# Designing a Nanobody against RNA Polymerase Sigma-B Factor

The target is RNA polymerase sigma-B factor from Glycomyces.

Target sequence: MLVQHLPVPSTPTRADEFTPLLAQLQGLADGDPRAGLVREEVVIAAVPLLHHIAYRFTGRGLPQDQLLEIAAAALNAAVDRFTQARSGDFLAYAVPRIADELRRRCHTES

Starting nanobody, the first baseline, numbered sequentially like the target: QVQLVESGGGLVQAGGSLRLSCAASGFTLDVKYMYWYRQAPGKEREWVAAISSLSDRTRYADSVKGRFTISRDNAKNTVYLQMNSLKPEDTAVYYCNVLVYDDGGGYTSYWGQGTQVTVSA

Here is the predicted structure of the unmutated complex.
């Protein structure tokens, strides 16, 4: 009896898109020039997330392009600090930190 | 002087195709990450597509996946957005954007002035 596999619907950006990239970064020796390339791939994968988070801060005194710049920098900092104990939960770790940095910058920019 | 100039927009019937171009000056695209965004009337600007600096690695918003293709031509210092099977909901001003890493650990964003795409029913 052949079991038909139902199509899986397309999912939005998920934390598991980041897992292989973070593993690549962790596997690179200190000073490996490929680290910058992998970090840029993290940013590209996160663009829908960065856009979504940054737009929640629209109208708080910073233009949208500056909000995106801040969000990308905060993402990069979260990558640096993320621990393996949080595998599969990178977004749960990163999102509050990105939002906190955006909030902080909106309060200090005038 | 970094500049991004979009072109190729216009009026097209639903189901049609357009190719947008973004010509860069003041930097070389082969070392930058390039994005397309769009903004429909009365809506927030939304991301559409991205292309990495080192390869043909691409990302697309779900709403355009399978219909739009981002590409680049480093010899012309230009990034493209091929838009097929256009729908009225694709009507927007389309912007190209580059996000440049700076030495201080941050990013600087550069935007073009946009090109209008109008898709009639």
């Amino acid at each position: 009896m052949l079991v038909q596999h139902l199509p899986v619907p397309s999912t939005p950006t998920r934390a598991d898109e980041f897992t292989p990239l973070l593993a690549q970064l962790q596997g690179l020796a200190d000073g490996d020039p490929r680290a910058g390339l992998v970090r840029e791939e993290v940013v590209i994968a996160a663009v829908p997330l960065l856009h979504h988070i940054a737009y929640r801060f629209t109208g708080r005194g910073l233009p949208q392009d500056q909000l995106l710049e801040i969000a990308a920098a905060a993402l990069n900092a979260a990558v640096d600090r993320f621990t393996q104990a949080r595998s599969g939960d990178f977004l749960a770790y990163a999102v509050p930190r990105i939002a906190d940095e955006l909030r902080r910058r909106c309060h200090t920019e005038s | 002087q970094v500049q991004l100039v979009e072109s190729g927009g216009g009026l097209v019937q639903a189901g049609g195709s357009l190719r947008l171009s973004c010509a860069a000056s003041g930097f070389t695209l082969d070392v930058k990450y390039m994005y397309w965004y769009r903004q429909a009337p009365g809506k927030e600007r939304e991301w559409v597509a991205a292309i990495s600096s080192l390869s043909d690695r691409t990302r697309y918003a779900d709403s355009v996946k399978g219909r739009f293709t981002i590409s680049r031509d480093n010899a012309k210092n230009t990034v493209y957005l091929q838009m097929n099977s256009l729908k009225p909901e694709d009507t927007a001003v389309y912007y190209c954007n580059v996000l440049v890493y700076d030495d201080g650990g941050g990013y600087t964003s550069y935007w073009g002035q946009g090109t209008q795409v109008t898709v009639s029913a």

Every structure and binding outcome below is a computed estimate, not a measurement, and would need to be confirmed by experiment.

## 1. Arg57Tyr and Leu99His

The first candidate carried Arg57Tyr in CDR2 and Leu99His in CDR3. It was a poorer predicted binder, so the starting design stayed the baseline. Arg57 had rested against the target's Glu41 and formed a salt bridge with it, while Leu99 only grazed Glu69 and Ala72. Neither replacement was placed with confidence. Tyrosine carries no positive charge to pair with Glu41, which may have contributed, but the two edits were not separated.

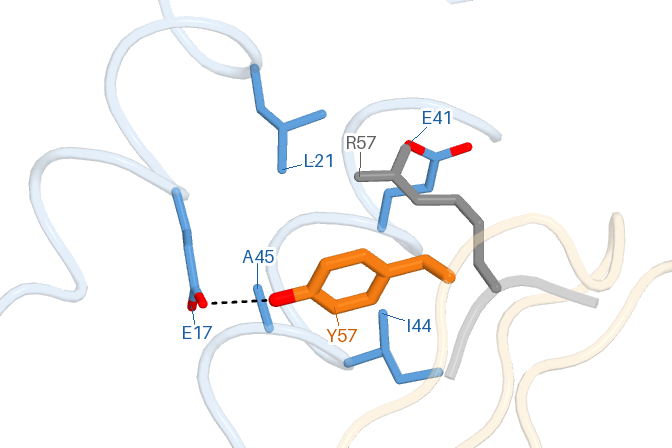
Close-up of Arg57Tyr with the old side chain in gray, the new one in orange and the target's residues, including Glu17, Glu41 and Ile44, in blue. Only one of the repeated predictions is pictured each time, with dashes for its possible hydrogen bonds; a bond that most other predictions lack is treated as absent in the text.

## 2. Ala50Gly, Leu54Val and Arg59Glu

Three CDR2 edits came together here: Ala50Gly, Leu54Val and Arg59Glu. The complex was predicted to be destabilized, and the baseline did not change. Ala50 had touched the target's Ile44, Leu54 had covered Leu37, and Arg59 had brushed Ile44 and Ala45. The new side chains had no reliable modelled positions. One plausible cause is the reversed charge at 59, since Glu40 and Glu41 make this part of the target acidic.

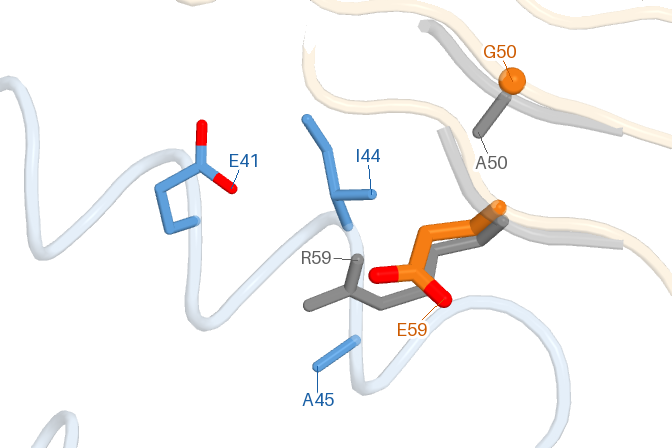
Close-up of Arg59Glu and Ala50Gly, laid onto the earlier design's pose, with the target's Glu41, Ile44 and Ala45.

## 3. Tyr107Ile and Ser109Lys

Tyr107Ile and Ser109Lys both fell in CDR3. This candidate was a poorer predicted binder and was not carried forward. Tyr107 had lain against the target's Ala72 and Ala73; Ser109 had touched Glu69 and bonded to it through its own backbone. The model was unsure where the new side chains went. Isoleucine lacks tyrosine's aromatic ring, which may have weakened the cover over the two alanines, though Ser109Lys could equally be responsible.

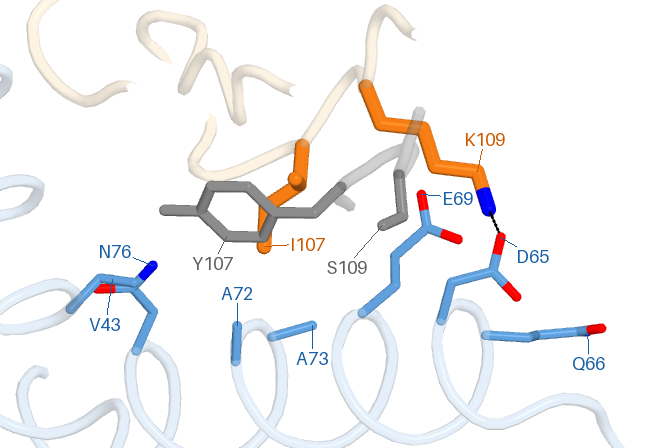
Close-up of Tyr107Ile and Ser109Lys with target residues including Glu69, Ala72, Ala73 and Asn76.

## 4. Gly106Pro and Ser109Arg

Next came Gly106Pro and Ser109Arg, again in CDR3. The pair was predicted to destabilize the complex, leaving the baseline in place. Gly106 had only skimmed the target's Ala73, whereas Ser109 had its backbone hydrogen bond to Glu69. No dependable position emerged for either new residue. Arginine's charge should attract Glu69, so charge alone does not account for the result; its much greater size may have been hard to fit where serine had been.

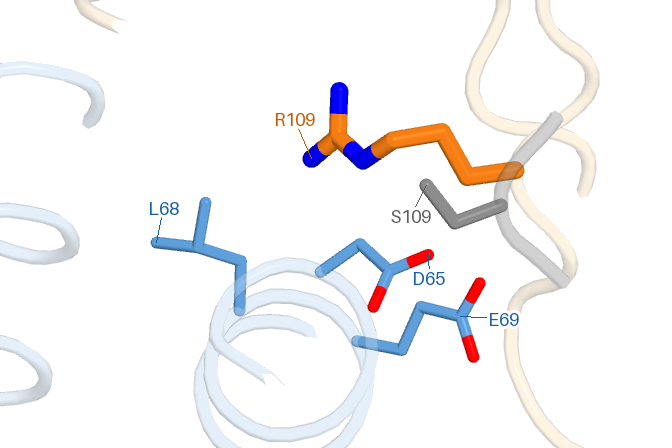
Close-up of Ser109Arg with the target's Asp65, Leu68 and Glu69.

## 5. Ile51His and Leu99Arg

This candidate combined Ile51His in CDR2 with Leu99Arg in CDR3. It was a poorer predicted binder than the baseline, which was kept. Both original residues made only light contact: Ile51 with the target's Ile44, and Leu99 with Glu69 and Ala72. The modelled positions of histidine and arginine were uncertain. Both edits swapped a greasy side chain for a more polar one, a change that may suit these spots poorly even with Glu69 close by.

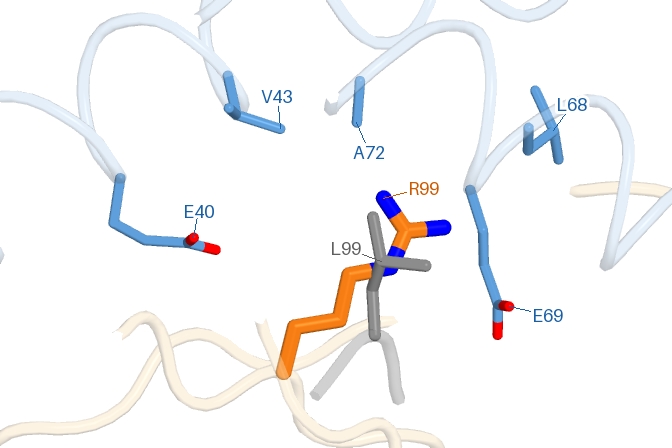
Close-up of Leu99Arg with target residues including Glu40, Val43, Glu69 and Ala72.

## 6. Tyr107Met and Ser109Gly

Tyr107Met and Ser109Gly returned to the same two CDR3 positions as the third candidate. The complex was again predicted to be less stable, and neither edit was kept. Tyr107's contact with the target's Ala72 and Ala73 and Ser109's with Glu69 were the ones at stake, and the new arrangement could not be modelled with confidence. Methionine is greasy but not aromatic, so losing the ring remains a reasonable suspect, with glycine's added flexibility as another.

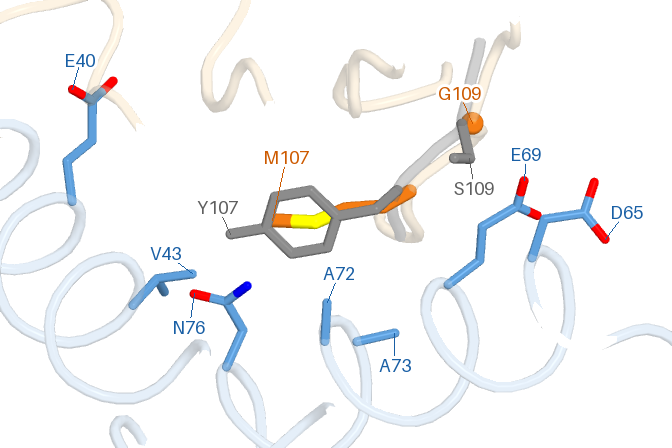
Close-up of Tyr107Met and Ser109Gly with target residues including Val43, Glu69, Ala72 and Ala73.

## 7. Tyr35Lys and Tyr107Gln

Here Tyr35Lys in CDR1 was paired with Tyr107Gln in CDR3. The result was a poorer predicted binder, and the baseline stood. Tyr35 had rested against the target's Val47, and Tyr107 against Ala72 and Ala73. Neither lysine nor glutamine settled into a trustworthy position. Both edits replaced an aromatic ring with a flexible polar chain, which is probably a weaker partner for these nonpolar target residues.

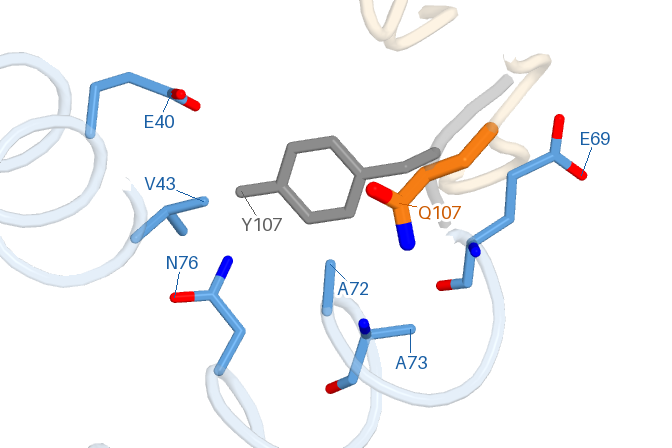
Close-up of Tyr107Gln, laid onto the earlier design's pose, with target residues including Glu69, Ala72, Ala73 and Asn76.

## 8. Ile51Val and Gly106Phe

The edits were Ile51Val in CDR2 and Gly106Phe in CDR3. Together they were predicted to destabilize the complex, so neither was retained. Ile51 had lightly touched the target's Ile44, and Gly106 had done the same at Ala73. The new side chains were not confidently placed. Ile51Val is a mild trim, while Gly106Phe adds a large ring to a tight loop; the latter looks the likelier problem, but the pair does not prove it.

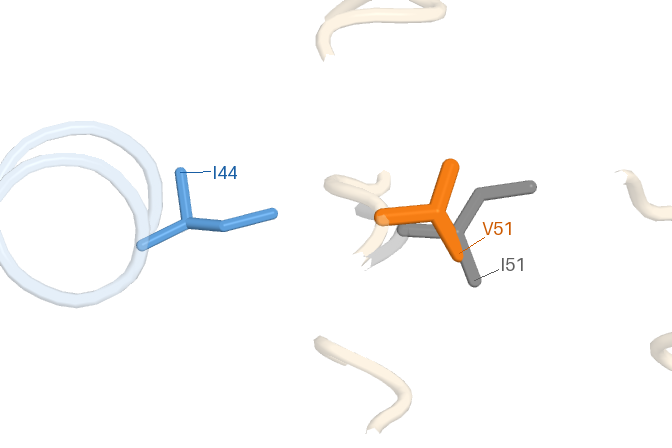
Close-up of Ile51Val with the target's Ile44.

## 9. Arg57Val, Leu99Trp and Ser109Arg

This candidate carried Arg57Val in CDR2 with Leu99Trp and Ser109Arg in CDR3. It was a poorer predicted binder and the baseline was unchanged. Arg57's salt bridge to the target's Glu41 could not survive the change to valine. Leu99 had only grazed Glu69 and Ala72, and Ser109 had bonded to Glu69 through its backbone. All three replacements had uncertain positions. Two much larger side chains near Glu69 may have crowded the interface.

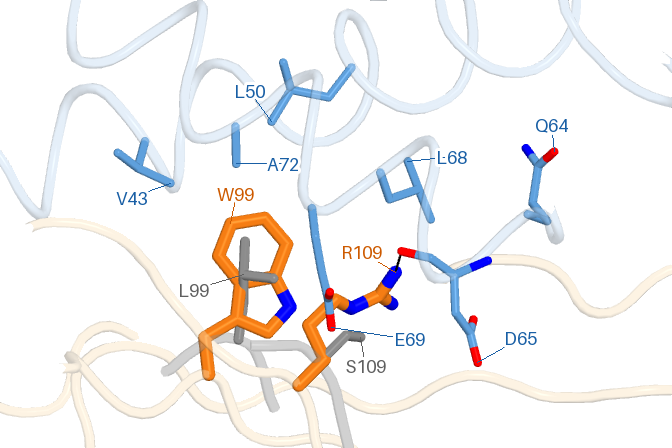
Close-up of Ser109Arg and Leu99Trp with target residues including Asp65, Leu68, Glu69 and Ala72.

## 10. Gly105Tyr and Gly106Arg

Two neighboring CDR3 glycines were replaced: Gly105Tyr and Gly106Arg. This was a better predicted binder, and both edits entered the baseline. The glycines had barely met the target's Ala73. Tyr105 now lay against Ala73, Asn76, Ala77 and Asp80 and hydrogen-bonded to Asp80, while Arg106 made no steady contact. Elsewhere, the binder's Tyr37 gained a hydrogen bond to His51, Trp111 one to Asp65, and Tyr107 reached Val43. The contacts suggest that Tyr105's large, partly polar side chain helped, though the pair was not split.

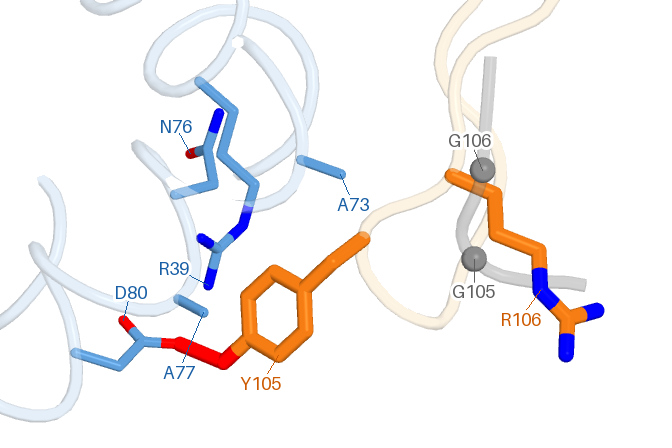
Close-up of Gly105Tyr and Gly106Arg with the target's Arg39, Ala73, Asn76, Ala77 and Asp80.

## 11. Arg59Ser, Tyr101Phe and Tyr105Leu

Arg59Ser in CDR2 was joined by Tyr101Phe and Tyr105Leu in CDR3. The complex was predicted to be strongly destabilized, and the baseline kept its Arg59, Tyr101 and Tyr105. In that baseline, Arg59 formed a salt bridge with the target's Glu17, Tyr105 had its hydrogen bond to Asp80, and Tyr101 merely brushed Arg39. The replacements were not placed reliably. Serine cannot form the salt bridge and leucine cannot form the hydrogen bond, so two polar links were probably lost at once.

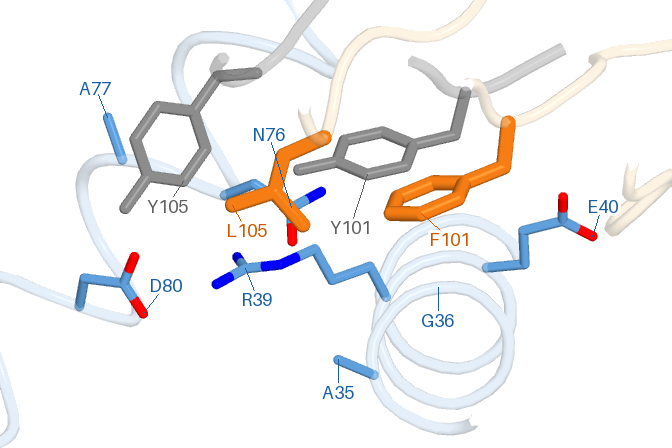
Close-up of Tyr105Leu and Tyr101Phe, laid onto the earlier design's pose, with target residues including Arg39, Asn76, Ala77 and Asp80.

## 12. Ile51Leu, Tyr101Leu and Tyr105Phe

The edits were Ile51Leu in CDR2, and Tyr101Leu and Tyr105Phe in CDR3. This was a far poorer predicted binder, and none was adopted. Ile51 and Tyr101 had made only slight contact, with the target's Ile44 and Arg39. Tyr105 was more deeply engaged, from Ala73 to Asp80. No new side chain had a confident position. Phenylalanine keeps the ring but lacks the hydroxyl, so the lost hydrogen bond to Asp80 may matter; the other edits could also have contributed.

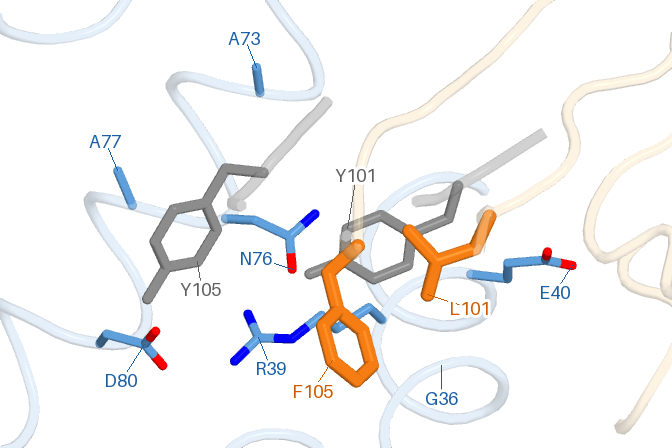
Close-up of Tyr105Phe and Tyr101Leu, laid onto the earlier design's pose, with target residues including Arg39, Ala73, Ala77 and Asp80.

## 13. Arg57Lys and Ser109Arg

Arg57Lys in CDR2 came with Ser109Arg in CDR3. The pair was predicted to destabilize the complex by a large margin, and the baseline held. Arg57 had a salt bridge with the target's Glu41, and Ser109 hydrogen-bonded to Glu69 through both backbone and side chain. The new positions were unclear. Lysine preserves the positive charge, so charge loss at 57 is not the explanation; arginine's bulk at 109 is one possibility.

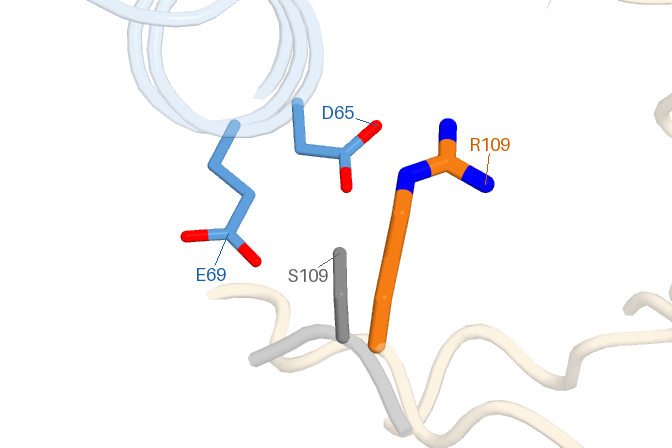
Close-up of Ser109Arg with the target's Asp65 and Glu69.

## 14. Tyr33Leu, Leu99Met and Val100Ile

This candidate combined Tyr33Leu in CDR1 with Leu99Met and Val100Ile in CDR3. It was a better predicted binder, and all three edits joined the baseline. Leu33 kept Tyr33's contacts with the target's Glu40 and Ile44 and added Val43. Met99 rested against Glu69, where Leu99 had only grazed it; residue 100 made no steady contact before or after. Some contacts by the binder's Glu44, Tyr105 and Tyr107 were lost. Nonpolar leucine probably suits Val43 and Ile44, but the gain cannot be assigned to one edit.

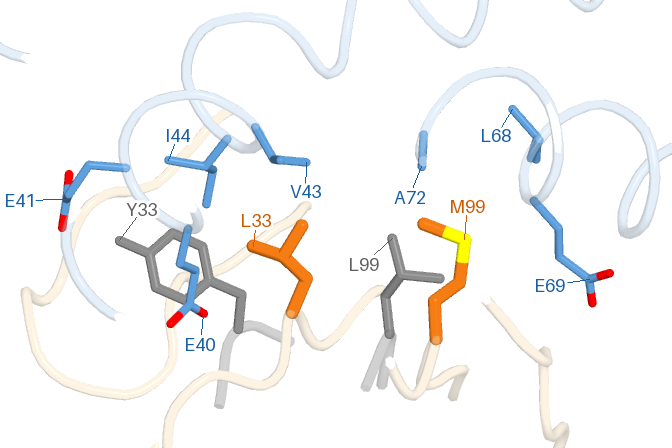
Close-up of Tyr33Leu and Leu99Met with target residues including Glu40, Val43, Ile44 and Glu69.

## 15. Met99Ile, Thr108Gly and Ser109Tyr

Three CDR3 edits were made: Met99Ile, Thr108Gly and Ser109Tyr. The candidate was a far poorer predicted binder, so Met99, Thr108 and Ser109 stayed. All three had faced the target's Glu69: Met99 rested against it, Thr108 touched it lightly, and Ser109 held it with backbone and side-chain hydrogen bonds. The model could not settle the replacements. Tyrosine is much larger than serine and may not have fitted, though the three effects are entangled.

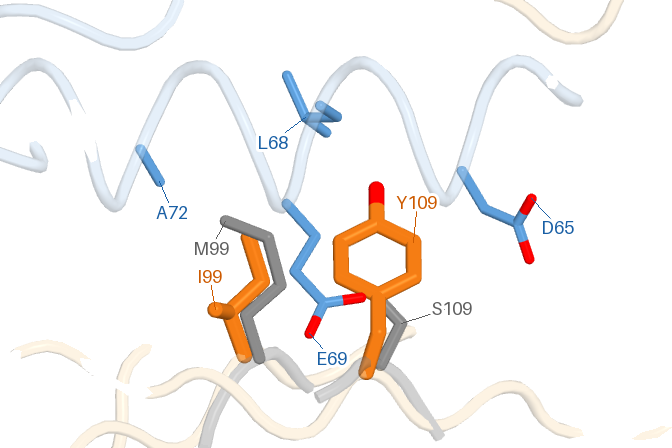
Close-up of Ser109Tyr and Met99Ile with the target's Asp65, Leu68, Glu69 and Ala72.

## 16. Ser52Asp, Arg57Lys and Tyr105Asp

Ser52Asp and Arg57Lys in CDR2 were combined with Tyr105Asp in CDR3. A strong destabilization was predicted, and the baseline was left alone. Asp52 sat near the target's Glu41, a like charge. Lys57 kept the salt bridge to Glu41 but lost the one to Glu17. Asp105 gave up the contacts with Asn76, Ala77 and Asp80, and Ser55 lost its hydrogen bond to Glu41. Adding negative charge beside an acidic surface is the likeliest reason.

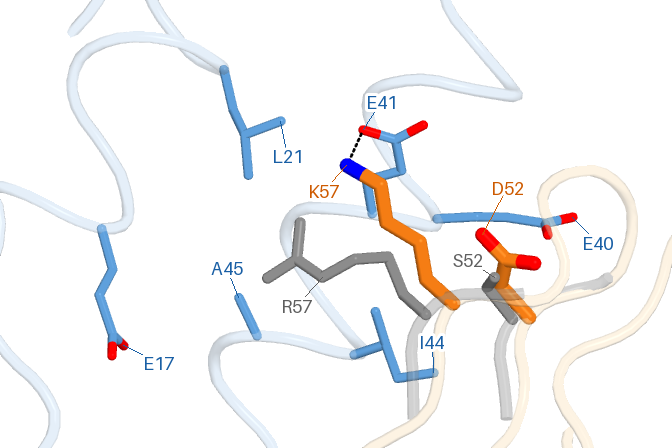
Close-up of Arg57Lys and Ser52Asp with target residues including Glu17, Glu40, Glu41 and Ile44.

## 17. Ser53Gly, Asp56Gly and Arg57Leu

All three edits lay in CDR2: Ser53Gly, Asp56Gly and Arg57Leu. The candidate was predicted to bind about as well as the baseline, which was kept. Yet Ser53's backbone and side-chain hydrogen bonds to the target's Glu40 disappeared, as did Arg57's salt bridges to Glu17 and Glu41. Leu57 still lay against Ile44, and residue 56 had no steady contact either way. The contacts do not explain why such losses cost so little.

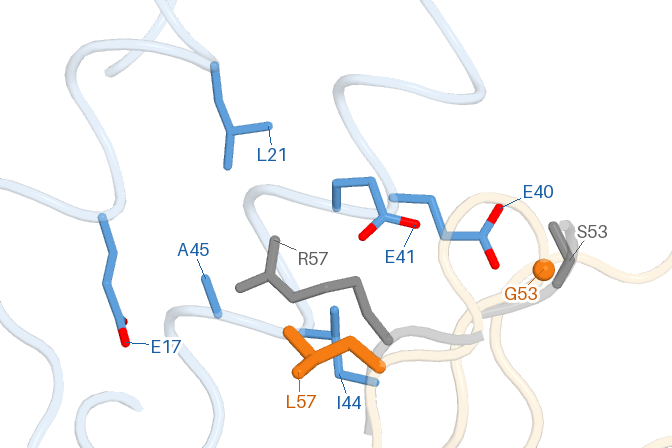
Close-up of Arg57Leu and Ser53Gly with target residues including Glu17, Glu40, Glu41 and Ile44.

## 18. Ser52Gly, Ser53Thr and Tyr107Leu

Ser52Gly and Ser53Thr in CDR2 accompanied Tyr107Leu in CDR3. This was a far poorer predicted binder, and no edit was kept. Gly52 only skimmed the target's Ile44, and Thr53 retained one hydrogen bond to Glu40. Leu107 touched Ala72 but lost Glu69, Ala73 and the hydrogen bond to Asn76. Tyr105 also let go of Asn76, Ala77 and Asp80. Leucine has neither tyrosine's ring nor its hydroxyl, which may explain part of the decline.

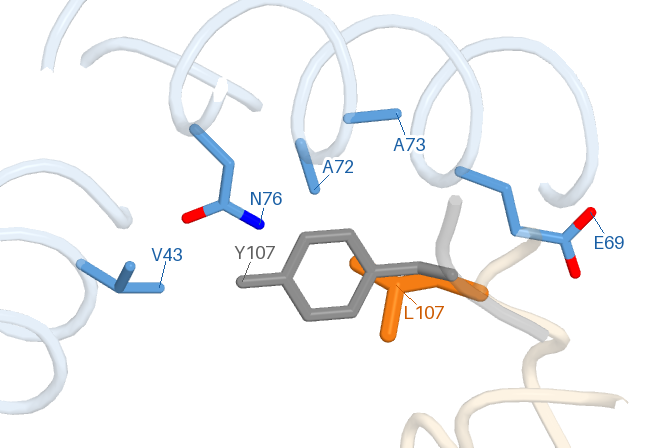
Close-up of Tyr107Leu with the target's Val43, Glu69, Ala72, Ala73 and Asn76.

## 19. Val31Thr and Arg57Ala

The edits were Val31Thr in CDR1 and Arg57Ala in CDR2. Together they gave a better predicted binder, and both were carried forward. Thr31 touched the target's Glu40 only lightly. Ala57 kept contact with Ile44 but gave up the salt bridges to Glu17 and Glu41. The binder's Arg45 gained a salt bridge with Asp65, while Asp56 came near Glu40 and Glu41, an unfavorable pairing of like charges. The contacts, with losses as well as gains, do not clearly explain the improvement.

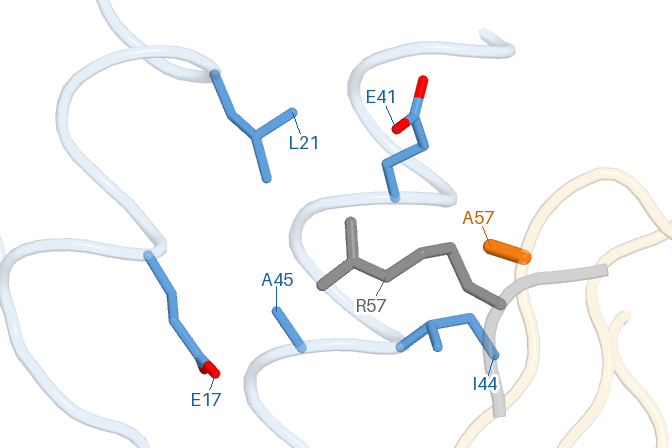
Close-up of Arg57Ala with the target's Glu17, Leu21, Glu41, Ile44 and Ala45.

## The final design

The last baseline was the best overall and a far better predicted binder than the start. It carries Val31Thr, Tyr33Leu, Arg57Ala, Leu99Met, Val100Ile, Gly105Tyr and Gly106Arg.

Final sequence: QVQLVESGGGLVQAGGSLRLSCAASGFTLDTKLMYWYRQAPGKEREWVAAISSLSDATRYADSVKGRFTISRDNAKNTVYLQMNSLKPEDTAVYYCNVMIYDDGYRYTSYWGQGTQVTVSA

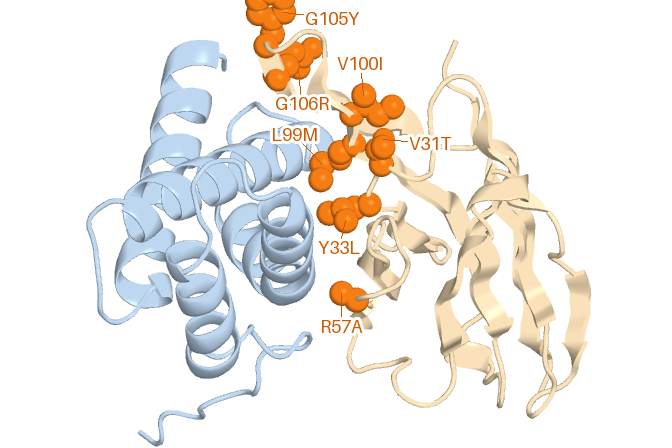
The whole final complex, with the target in pale blue, the binder in pale orange and the side chains that differ from the start as orange spheres.

## What this target wants from a binder

The predictions favor a binder that covers a greasy helical surface and answers the acidic residues around it. At position 33, leucine suits Glu40, Val43 and Ile44. Leu54 covers Leu37, and Trp47 lies over Val47, Pro48 and His51.

In CDR3, they favor tyrosine at 107, against Glu69, Ala72 and Ala73 with a hydrogen bond to Asn76. Isoleucine, methionine, glutamine and leucine all appeared there in poorer candidates, always with other edits. Ser109, bonded to Glu69, is also best left alone: lysine, arginine, glycine and tyrosine all came with losses, again never in isolation. At 99, methionine was part of a gain, while histidine, arginine, tryptophan and isoleucine were not. At 105, tyrosine is favored over glycine, leucine, phenylalanine and aspartate, perhaps because it offers both a ring and a hydroxyl.

For charge, the predictions favor a positive side chain at 59, where Arg59 pairs with Glu17; glutamate and serine both accompanied losses. Arg45 and Trp111 engage Asp65. Added negative charge facing Glu40 and Glu41 is best avoided, as Ser52Asp suggests. A salt bridge is not automatically worth keeping, however: alanine at 57 belonged to the best design despite losing two. Ser53's bonds to Glu40 may likewise be less essential than they look, since a candidate without them held level.

Most of these lessons rest on edits made together, so single changes at 57, 99, 105 and 109 would be the most informative to test next.